# Mutating a nanobody against an SCP2 domain protein

The target is an SCP2 sterol-binding domain-containing protein from Pallidibacillus, possibly just one domain of it.

Target sequence: MIDTARLKKTLVNHKFRALLFPNESTYLKIKTKDQLFTIRLSKECIEIIDNWEGTSDVVLSGDSTVLNEILYGHMKLQDAKELNSIIVEGSFRHQLMMEAILWFNQKLPLTSQ

Starting nanobody: QVQLQESGGGLVQAGSSLRLACAATGSISSIDIMGWYRQAPGKQRGMVAIINSGGNTVYADSVKGRFTISRDNAKNTVYLQMNSLKPEDTATYYCHAIRFLEEPPPGGNYNYWGQGTQVTVSS

Predicted complex (target, then binder):
């Protein structure tokens, strides 16, 4: 399972927020077997949205264990994609921007599976 | 392709200053992120300072107030001014650049690293 409150806290306190986060909101959708939520990301605003009906700029689908490794910067997004460990949708530029944000996130210990 | 060439490393006494430079060459229309990383023997490579094209910067806590990153977009060059050097700053310093490409490049290269320049600070 992905702890959305913990994840939001790391993104709000992201050390590189001013440098890496977009000025306009970018929407990252996360899909697992048991969870579906969207993260709204910008320099000004970070929200977890359970029922986002708009366009998502990036969609990550897969097992929550692999997604936790990506979200906390233990695994690069493109490496997980190359291994077929997750499904990634979105423009290549958005994927690279999201990879940088997540890779430089605070690498907290993965306490749950 | 982009190549990164570092310069300015050397052997200095504690308390001295050095200025590193990293020039990007090749087919470069834009580079989104440039920065400096360092690696001491037996340690993992760590971020020292990063700068984006708009001039926003981030520093490692260990170098804040002593190191300054700057960027000359006209020369495609990033600089690291290192003041009040300490023995713990001894490392190989690597230049890093990221391009947020619109399409996957042939060969997949969107992250670029220099060969590194040695900085040694003696007490």

Residues are numbered sequentially along each chain, not by an antibody scheme. Every structure and binding effect here is a model prediction, and experiments might show otherwise.

The nanobody starts out spanning two patches. Its CDR3 lies along the target helix bearing F92, R93, L96 and A100, while D32 in CDR1 forms a salt bridge with that same R93. Its CDR2 and nearby residues cover the target's hydrophobic F16 and L19. Each round mutates the working design, the best one so far.

## Round 1: N56D, L101G, Y110G

The binder's N56 grazes target A18, L19 and K43, L101 rests on target F92, and Y110 lies against target Q78, F92 and L96 and hydrogen-bonds to E99. These mutations would impair recognition. True?

True, predicted recognition suffers, and no reliable pose emerges. The glycines probably uncover target F92 and loosen CDR3.

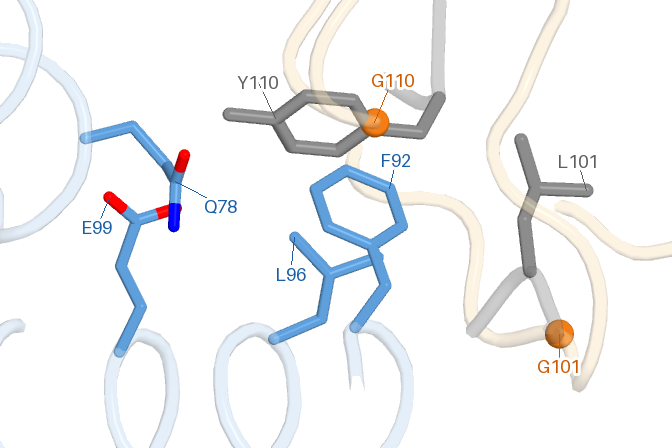
Y110G and L101G near target Q78, F92, L96 and E99, with old side chains gray, new ones orange and target residues blue. Each close-up shows one of several predicted models, with close polar atoms joined by dashes; the discussion ignores those that don't recur across predictions.

## Round 2: E102L, P104A

In CDR3, E102 forms a salt bridge with target R93, and P104 sits on target F92. Would this variant bind better or worse than the working design?

Worse, by prediction, with its placement uncertain. Leucine cannot pair with arginine's charge, and alanine lacks proline's rigidity, so either could be responsible.

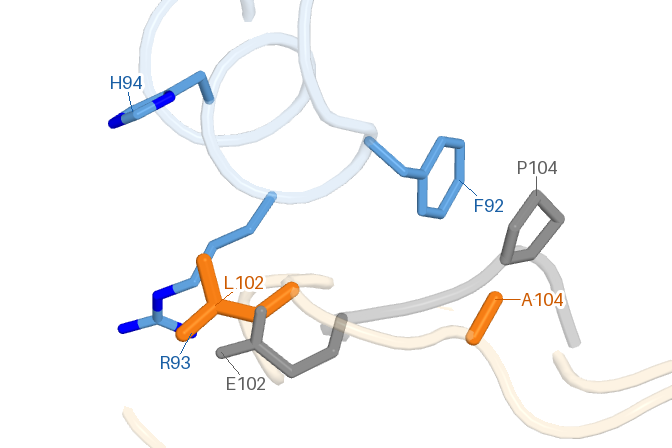
E102L and P104A, overlaid on the earlier pose, near target F92, R93 and H94.

## Round 3: T57F, F100M, P105F

The binder's T57 brushes target L19, and P105 meets target F92. Its F100 nestles among target R93, L96, M97 and A100, with a backbone hydrogen bond to R93. Do these mutations strengthen its hold?

No, modelled binding weakens, and the pose is unresolved. Flexible methionine may fill the site less well than a flat ring, or the new phenylalanines may crowd their loops.

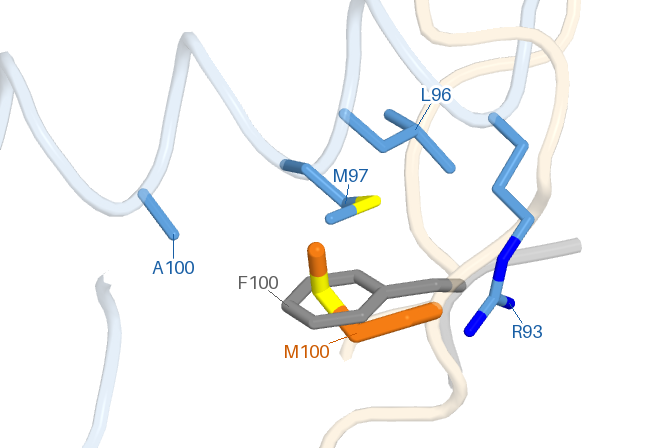
F100M, overlaid on the earlier pose, among target R93, L96, M97 and A100.

## Round 4: N56G, Y110F

The binder's N56 skims the target near K43, and Y110 offers its hydroxyl to target E99. Replacing both would impair recognition. True?

True, recognition is expected to decline, with no dependable docking. Phenylalanine keeps the ring but cannot make that hydrogen bond, though a more flexible CDR2 could matter just as much.

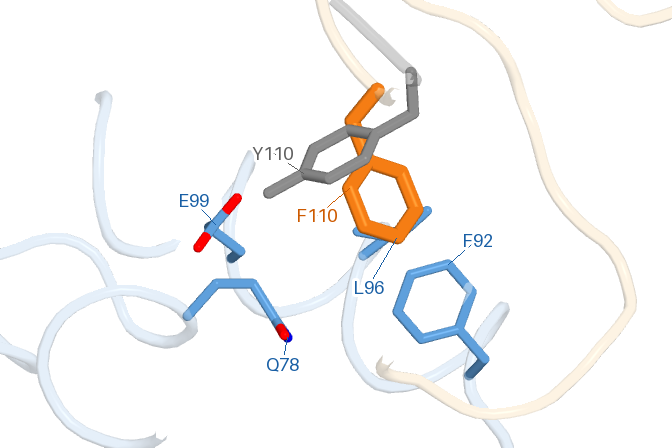
Y110F, overlaid on the earlier pose, near target Q78, F92, L96 and E99.

## Round 5: D32E, F100H, E103I

The binder's D32 pairs with target R93, F100 lies on the same helix, and E103 just reaches target F92. Would the variant bind better or worse?

Worse in the model, which cannot place it reliably. Polar histidine may suit the surface around target L96 and M97 poorly, and the longer glutamate may misalign the salt bridge.

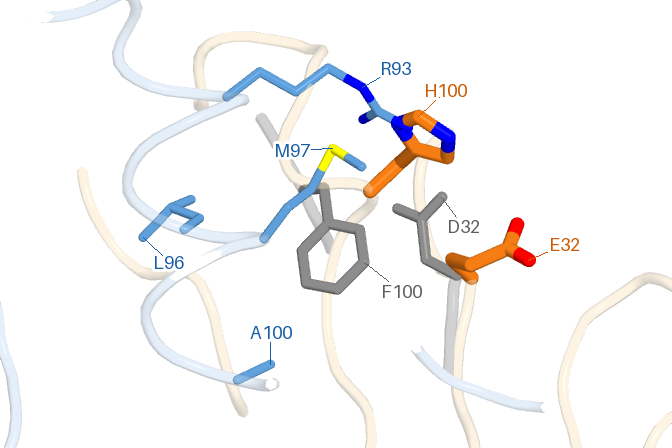
F100H and D32E, overlaid on the earlier pose, near target R93, L96, M97 and A100.

## Round 6: I50R, N56R, F100Y

In CDR2, I50 covers target F16 and L19, and N56 lies near target K43. The binder's F100 rests against the helix. Do these mutations tighten the grip?

No, the computed grip is weaker, and the arrangement is unclear. The arginines would bring positive charge to a hydrophobic patch and a lysine, plausibly a poor match for both.

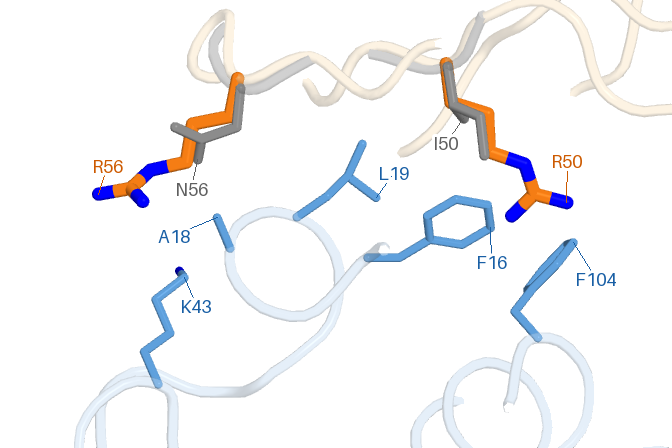
I50R and N56R, overlaid on the earlier pose, near target F16, A18, L19, K43 and F104.

## Round 7: I50F, Y59N, F100W

The binder's I50 meets target F16 and L19, Y59 grazes target K15, and F100 touches target L96 and M97. These mutations would impair recognition. True?

True, predicted recognition drops, without a trustworthy pose. Tryptophan may be too large for the helix site, but its effect cannot be separated from the others.

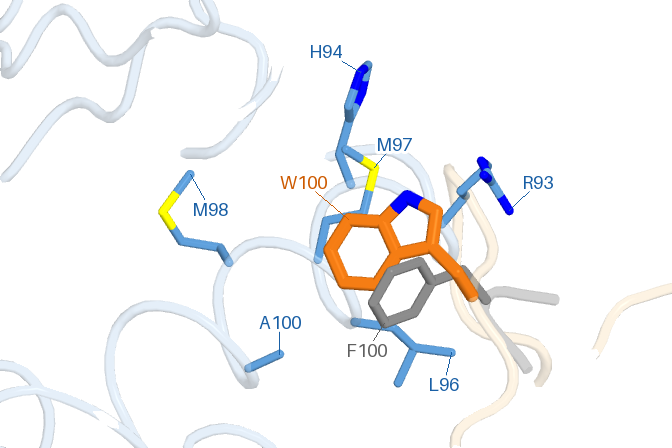
F100W, overlaid on the earlier pose, near target R93, L96, M97 and A100.

## Round 8: D32N, N56T, L101E

The binder's D32 pairs with target R93, N56 brushes target A18, L19 and K43, and L101 leans on target F92. Would binding be better or worse?

Worse, the model predicts, and no clear pose forms. Neutral asparagine gives up the salt bridge, while glutamate sets a charge against an aromatic face. Both are likely costs.

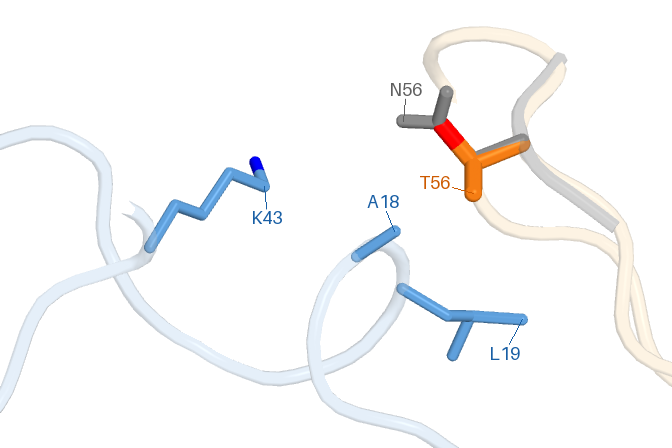
N56T, overlaid on the earlier pose, near target A18, L19 and K43.

## Round 9: I50Y, T57S, P104S

The binder's I50 lies over target F16 and L19, T57 skims target L19, and P104 rests on target F92. Do these mutations strengthen binding?

Yes, predicted binding strengthens, and all three enter the working design. The binder's Y50 now meets target F16 and F104 instead of F16 and L19, while both serines keep their predecessors' contacts. Aromatic packing may help, although phenylalanine here was part of a losing variant.

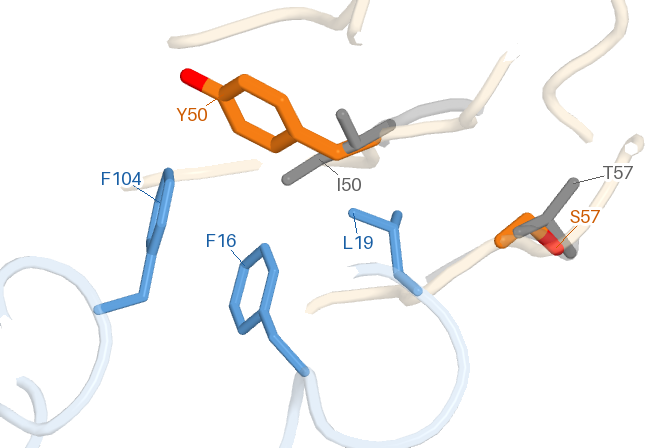
I50Y and T57S near target F16, L19 and F104.

## Round 10: R99M, L101P

In CDR3, R99 grazes target L96. Neighbouring L101 sits on target F92 and, in the working design, has a backbone-to-backbone hydrogen bond with target R93. These mutations would impair recognition. True?

Not true; modelled recognition improves, and both are kept. The binder's P101 retains those contacts and adds target L96, which M99 still only grazes. Proline may brace the loop, and methionine removes a positive charge near a hydrophobic surface.

The pose also shifts. The binder's Y50 trades target F16 and F104 for L19, I33 leaves target L20, and Y37 and H96 reach target L108 and P109, respectively.

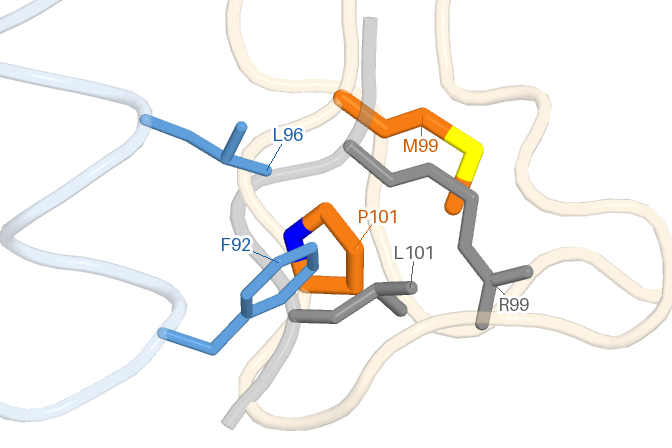
L101P and R99M near target F92 and L96.

## Round 11: I98A, P101E, S104I

The binder's I98 has no lasting target contact, P101 lies against target F92 and L96, and S104 touches target F92. Would this variant bind better or worse?

Far worse by prediction, with no settled pose. As in round 8, glutamate at binder position 101 probably sits badly on this hydrophobic surface.

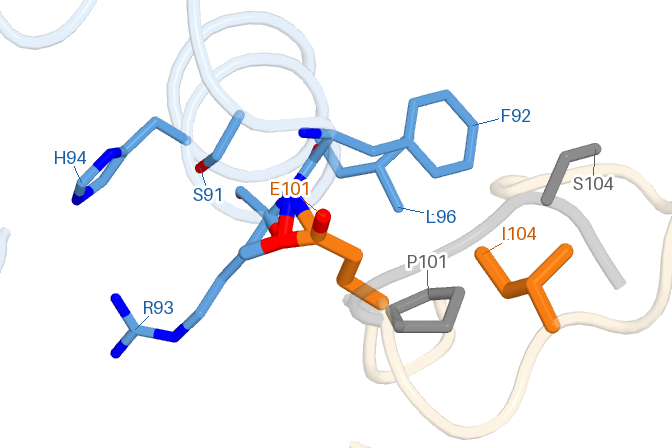
P101E and S104I near target F92, R93 and L96.

## Round 12: Y50W, N52Y, Y110N

The binder's Y50 rests on target L19, N52 hydrogen-bonds to that leucine's backbone, and Y110 covers target F92 and L96. Do these mutations firm up the hold?

No, computed binding falls sharply, and the placement is unreliable. Bulkier rings may crowd target L19 and break the hydrogen bond, while asparagine offers the helix little hydrophobic surface.

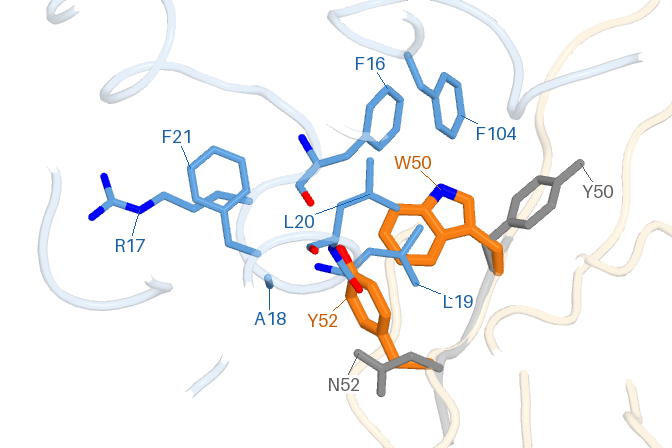
Y50W and N52Y, overlaid on the earlier pose, near target F16, L19, L20 and F104.

## Round 13: I33G, Y50M, N111Y

The binder's I33 and Y50 both touch target L19, while N111 has no regular partner. These mutations would impair recognition. True?

True, predicted recognition is badly impaired, leaving the pose in doubt. Changing both neighbours of target L19, one to a residue without a side chain, may leave it poorly covered.

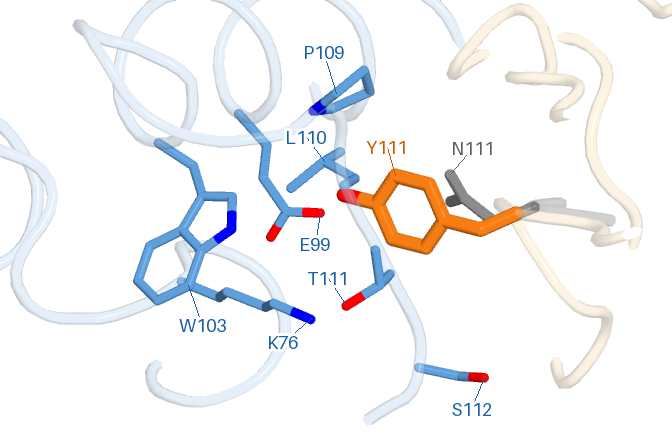
N111Y, overlaid on the earlier pose, near target K76, E99, W103 and P109.

## Round 14: I51L, I98L

The binder's I51 only brushes target L19, and I98 makes no consistent target contact. Would leucines bind better or worse?

Worse, the model says. The leucines' own contacts match the isoleucines', but binder Y110 leaves target F92 and regains its hydrogen bond to target E99. These contacts do not clearly explain the decline.

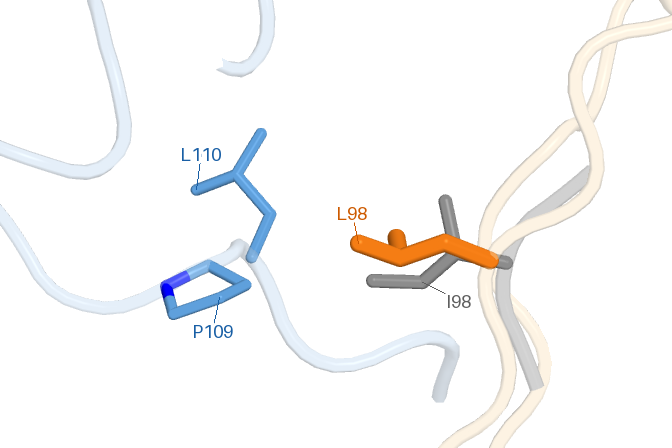
I98L near target P109 and L110.

## Round 15: F100I, S104G

The binder's F100 lies among target R93, L96, M97 and A100, and S104 meets target F92. Do these mutations strengthen binding?

No, expected binding is much weaker, and no convincing pose appears. Branched isoleucine probably cannot cover the helix as the ring does, and glycine may slacken CDR3.

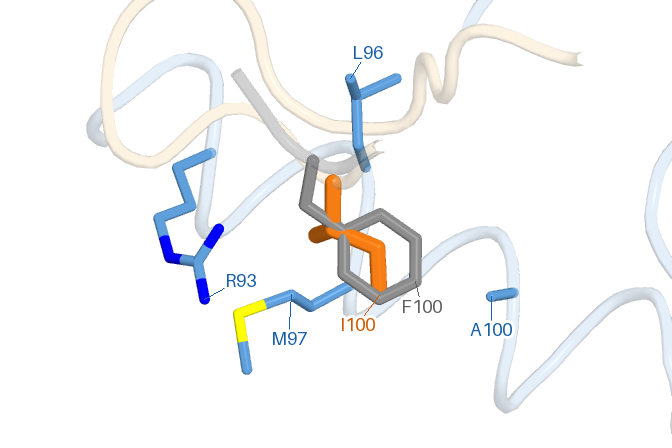
F100I, overlaid on the earlier pose, among target R93, L96, M97 and A100.

## Round 16: Y50L, S104P, N111R

The binder's Y50 touches target L19, S104 touches target F92, and N111 lacks a stable partner. These mutations would impair recognition. True?

Not true; predicted recognition improves, and all three carry forward. The binder's L50 and restored P104 keep those contacts. Its R111 forms a salt bridge with target E99, which plausibly helps despite the like charge of nearby target K76. The gain comes even though binder Y37, H96 and W113 lose touch with target L108, P109 and T111.

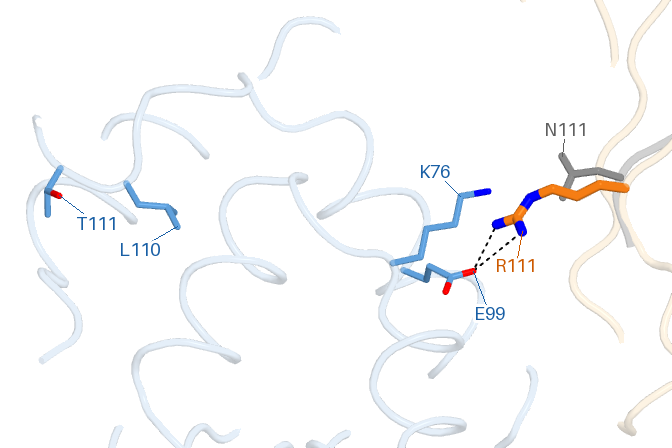
N111R near target K76, E99, L110 and T111.

## Round 17: N52Y, F100I, P104F

The binder's N52 bonds to the backbone of target L19, F100 lies along the helix, and P104 sits on target F92. Would the variant bind better or worse?

Far worse in the prediction, with no credible pose. Both patches are altered at once, probably costing a hydrogen bond at one and a close fit at the other.

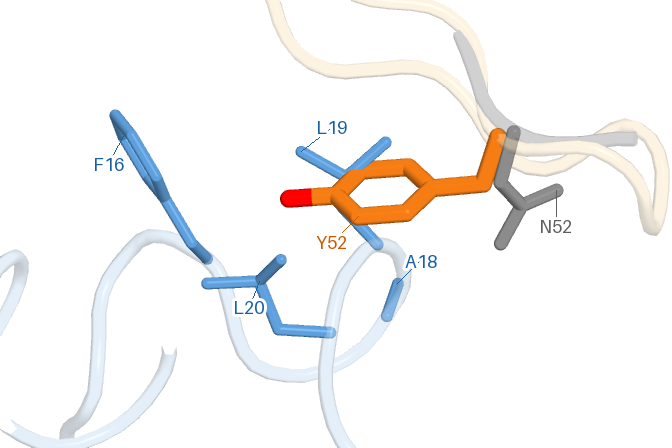
N52Y, overlaid on the earlier pose, near target F16, A18, L19 and L20.

## Round 18: N52D, F100I

Again, binder N52 bonds to target L19's backbone, and F100 rests by target L96 and M97. Does this pair strengthen the hold?

No, modelled binding drops steeply, and the pose is uncertain. Aspartate matches asparagine's size but cannot normally donate a hydrogen bond. F100I, though, recurs in heavy losses and may be enough by itself.

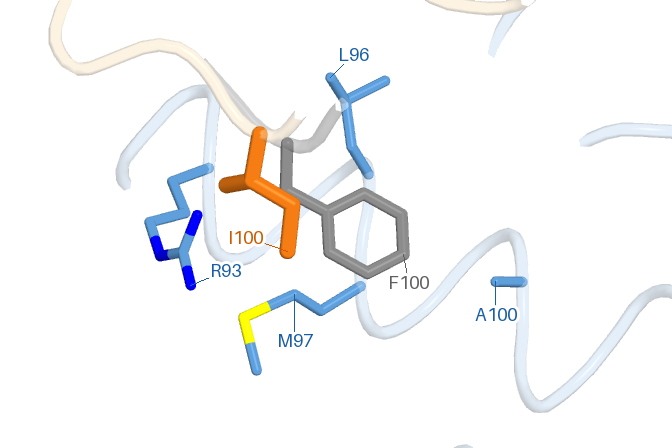
F100I, overlaid on the earlier pose, near target R93, L96, M97 and A100.

## Round 19: D32R, L50V, R111N

The binder's D32 and R111 form salt bridges with target R93 and E99, respectively, and L50 touches target L19. These mutations would impair recognition. True?

True, predicted recognition is severely impaired, without a dependable pose. Neither salt bridge can survive, and binder R32 would likely repel target R93. Earlier working designs tolerated N111, so that reversal alone is an unlikely explanation.

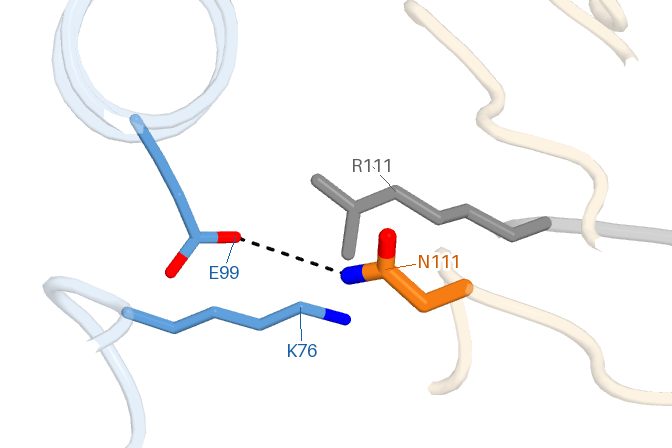
R111N near target K76 and E99.

## The final design and what the target favors

The best design comes from round 16 and carries I50L, T57S, R99M, L101P and N111R. It is predicted to bind far better than the start, with moderate confidence in the interface.

Final sequence: QVQLQESGGGLVQAGSSLRLACAATGSISSIDIMGWYRQAPGKQRGMVALINSGGNSVYADSVKGRFTISRDNAKNTVYLQMNSLKPEDTATYYCHAIMFPEEPPPGGNYRYWGQGTQVTVSS

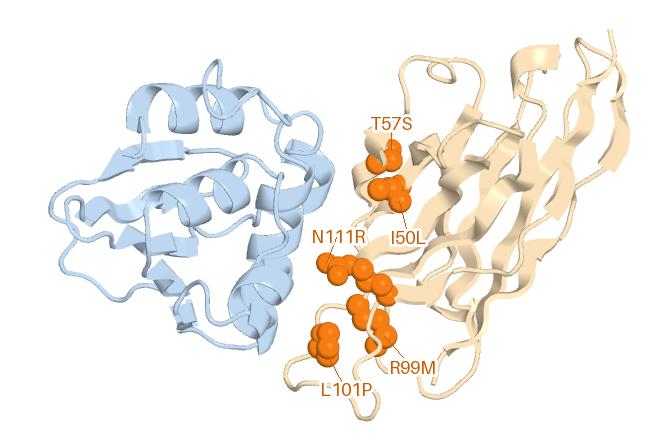
The whole final complex, with the target pale blue, the binder pale orange and side chains that differ from the start as orange spheres.

No mutation was tried alone, so these preferences are inferences. Along the target's F92–A100 helix, the predictions favor phenylalanine at binder position 100, proline at 101, proline or serine at 104 and tyrosine at 110. They also favor complementary charges: binder D32 and E102 toward target R93, and binder R111 toward target E99.

At target F16 and L19, they favor hydrophobic cover from binder M47, V58 and a leucine or tyrosine at 50, although other hydrophobic residues at 50 appear in losing variants. Binder N52 supplies a hydrogen bond to the backbone of target L19, and N56 ends up bonding to target K43.

The predictions argue against replacing binder F100 or N52, putting glycine at contact positions, setting glutamate against target F92, or facing target R93 with another positive charge.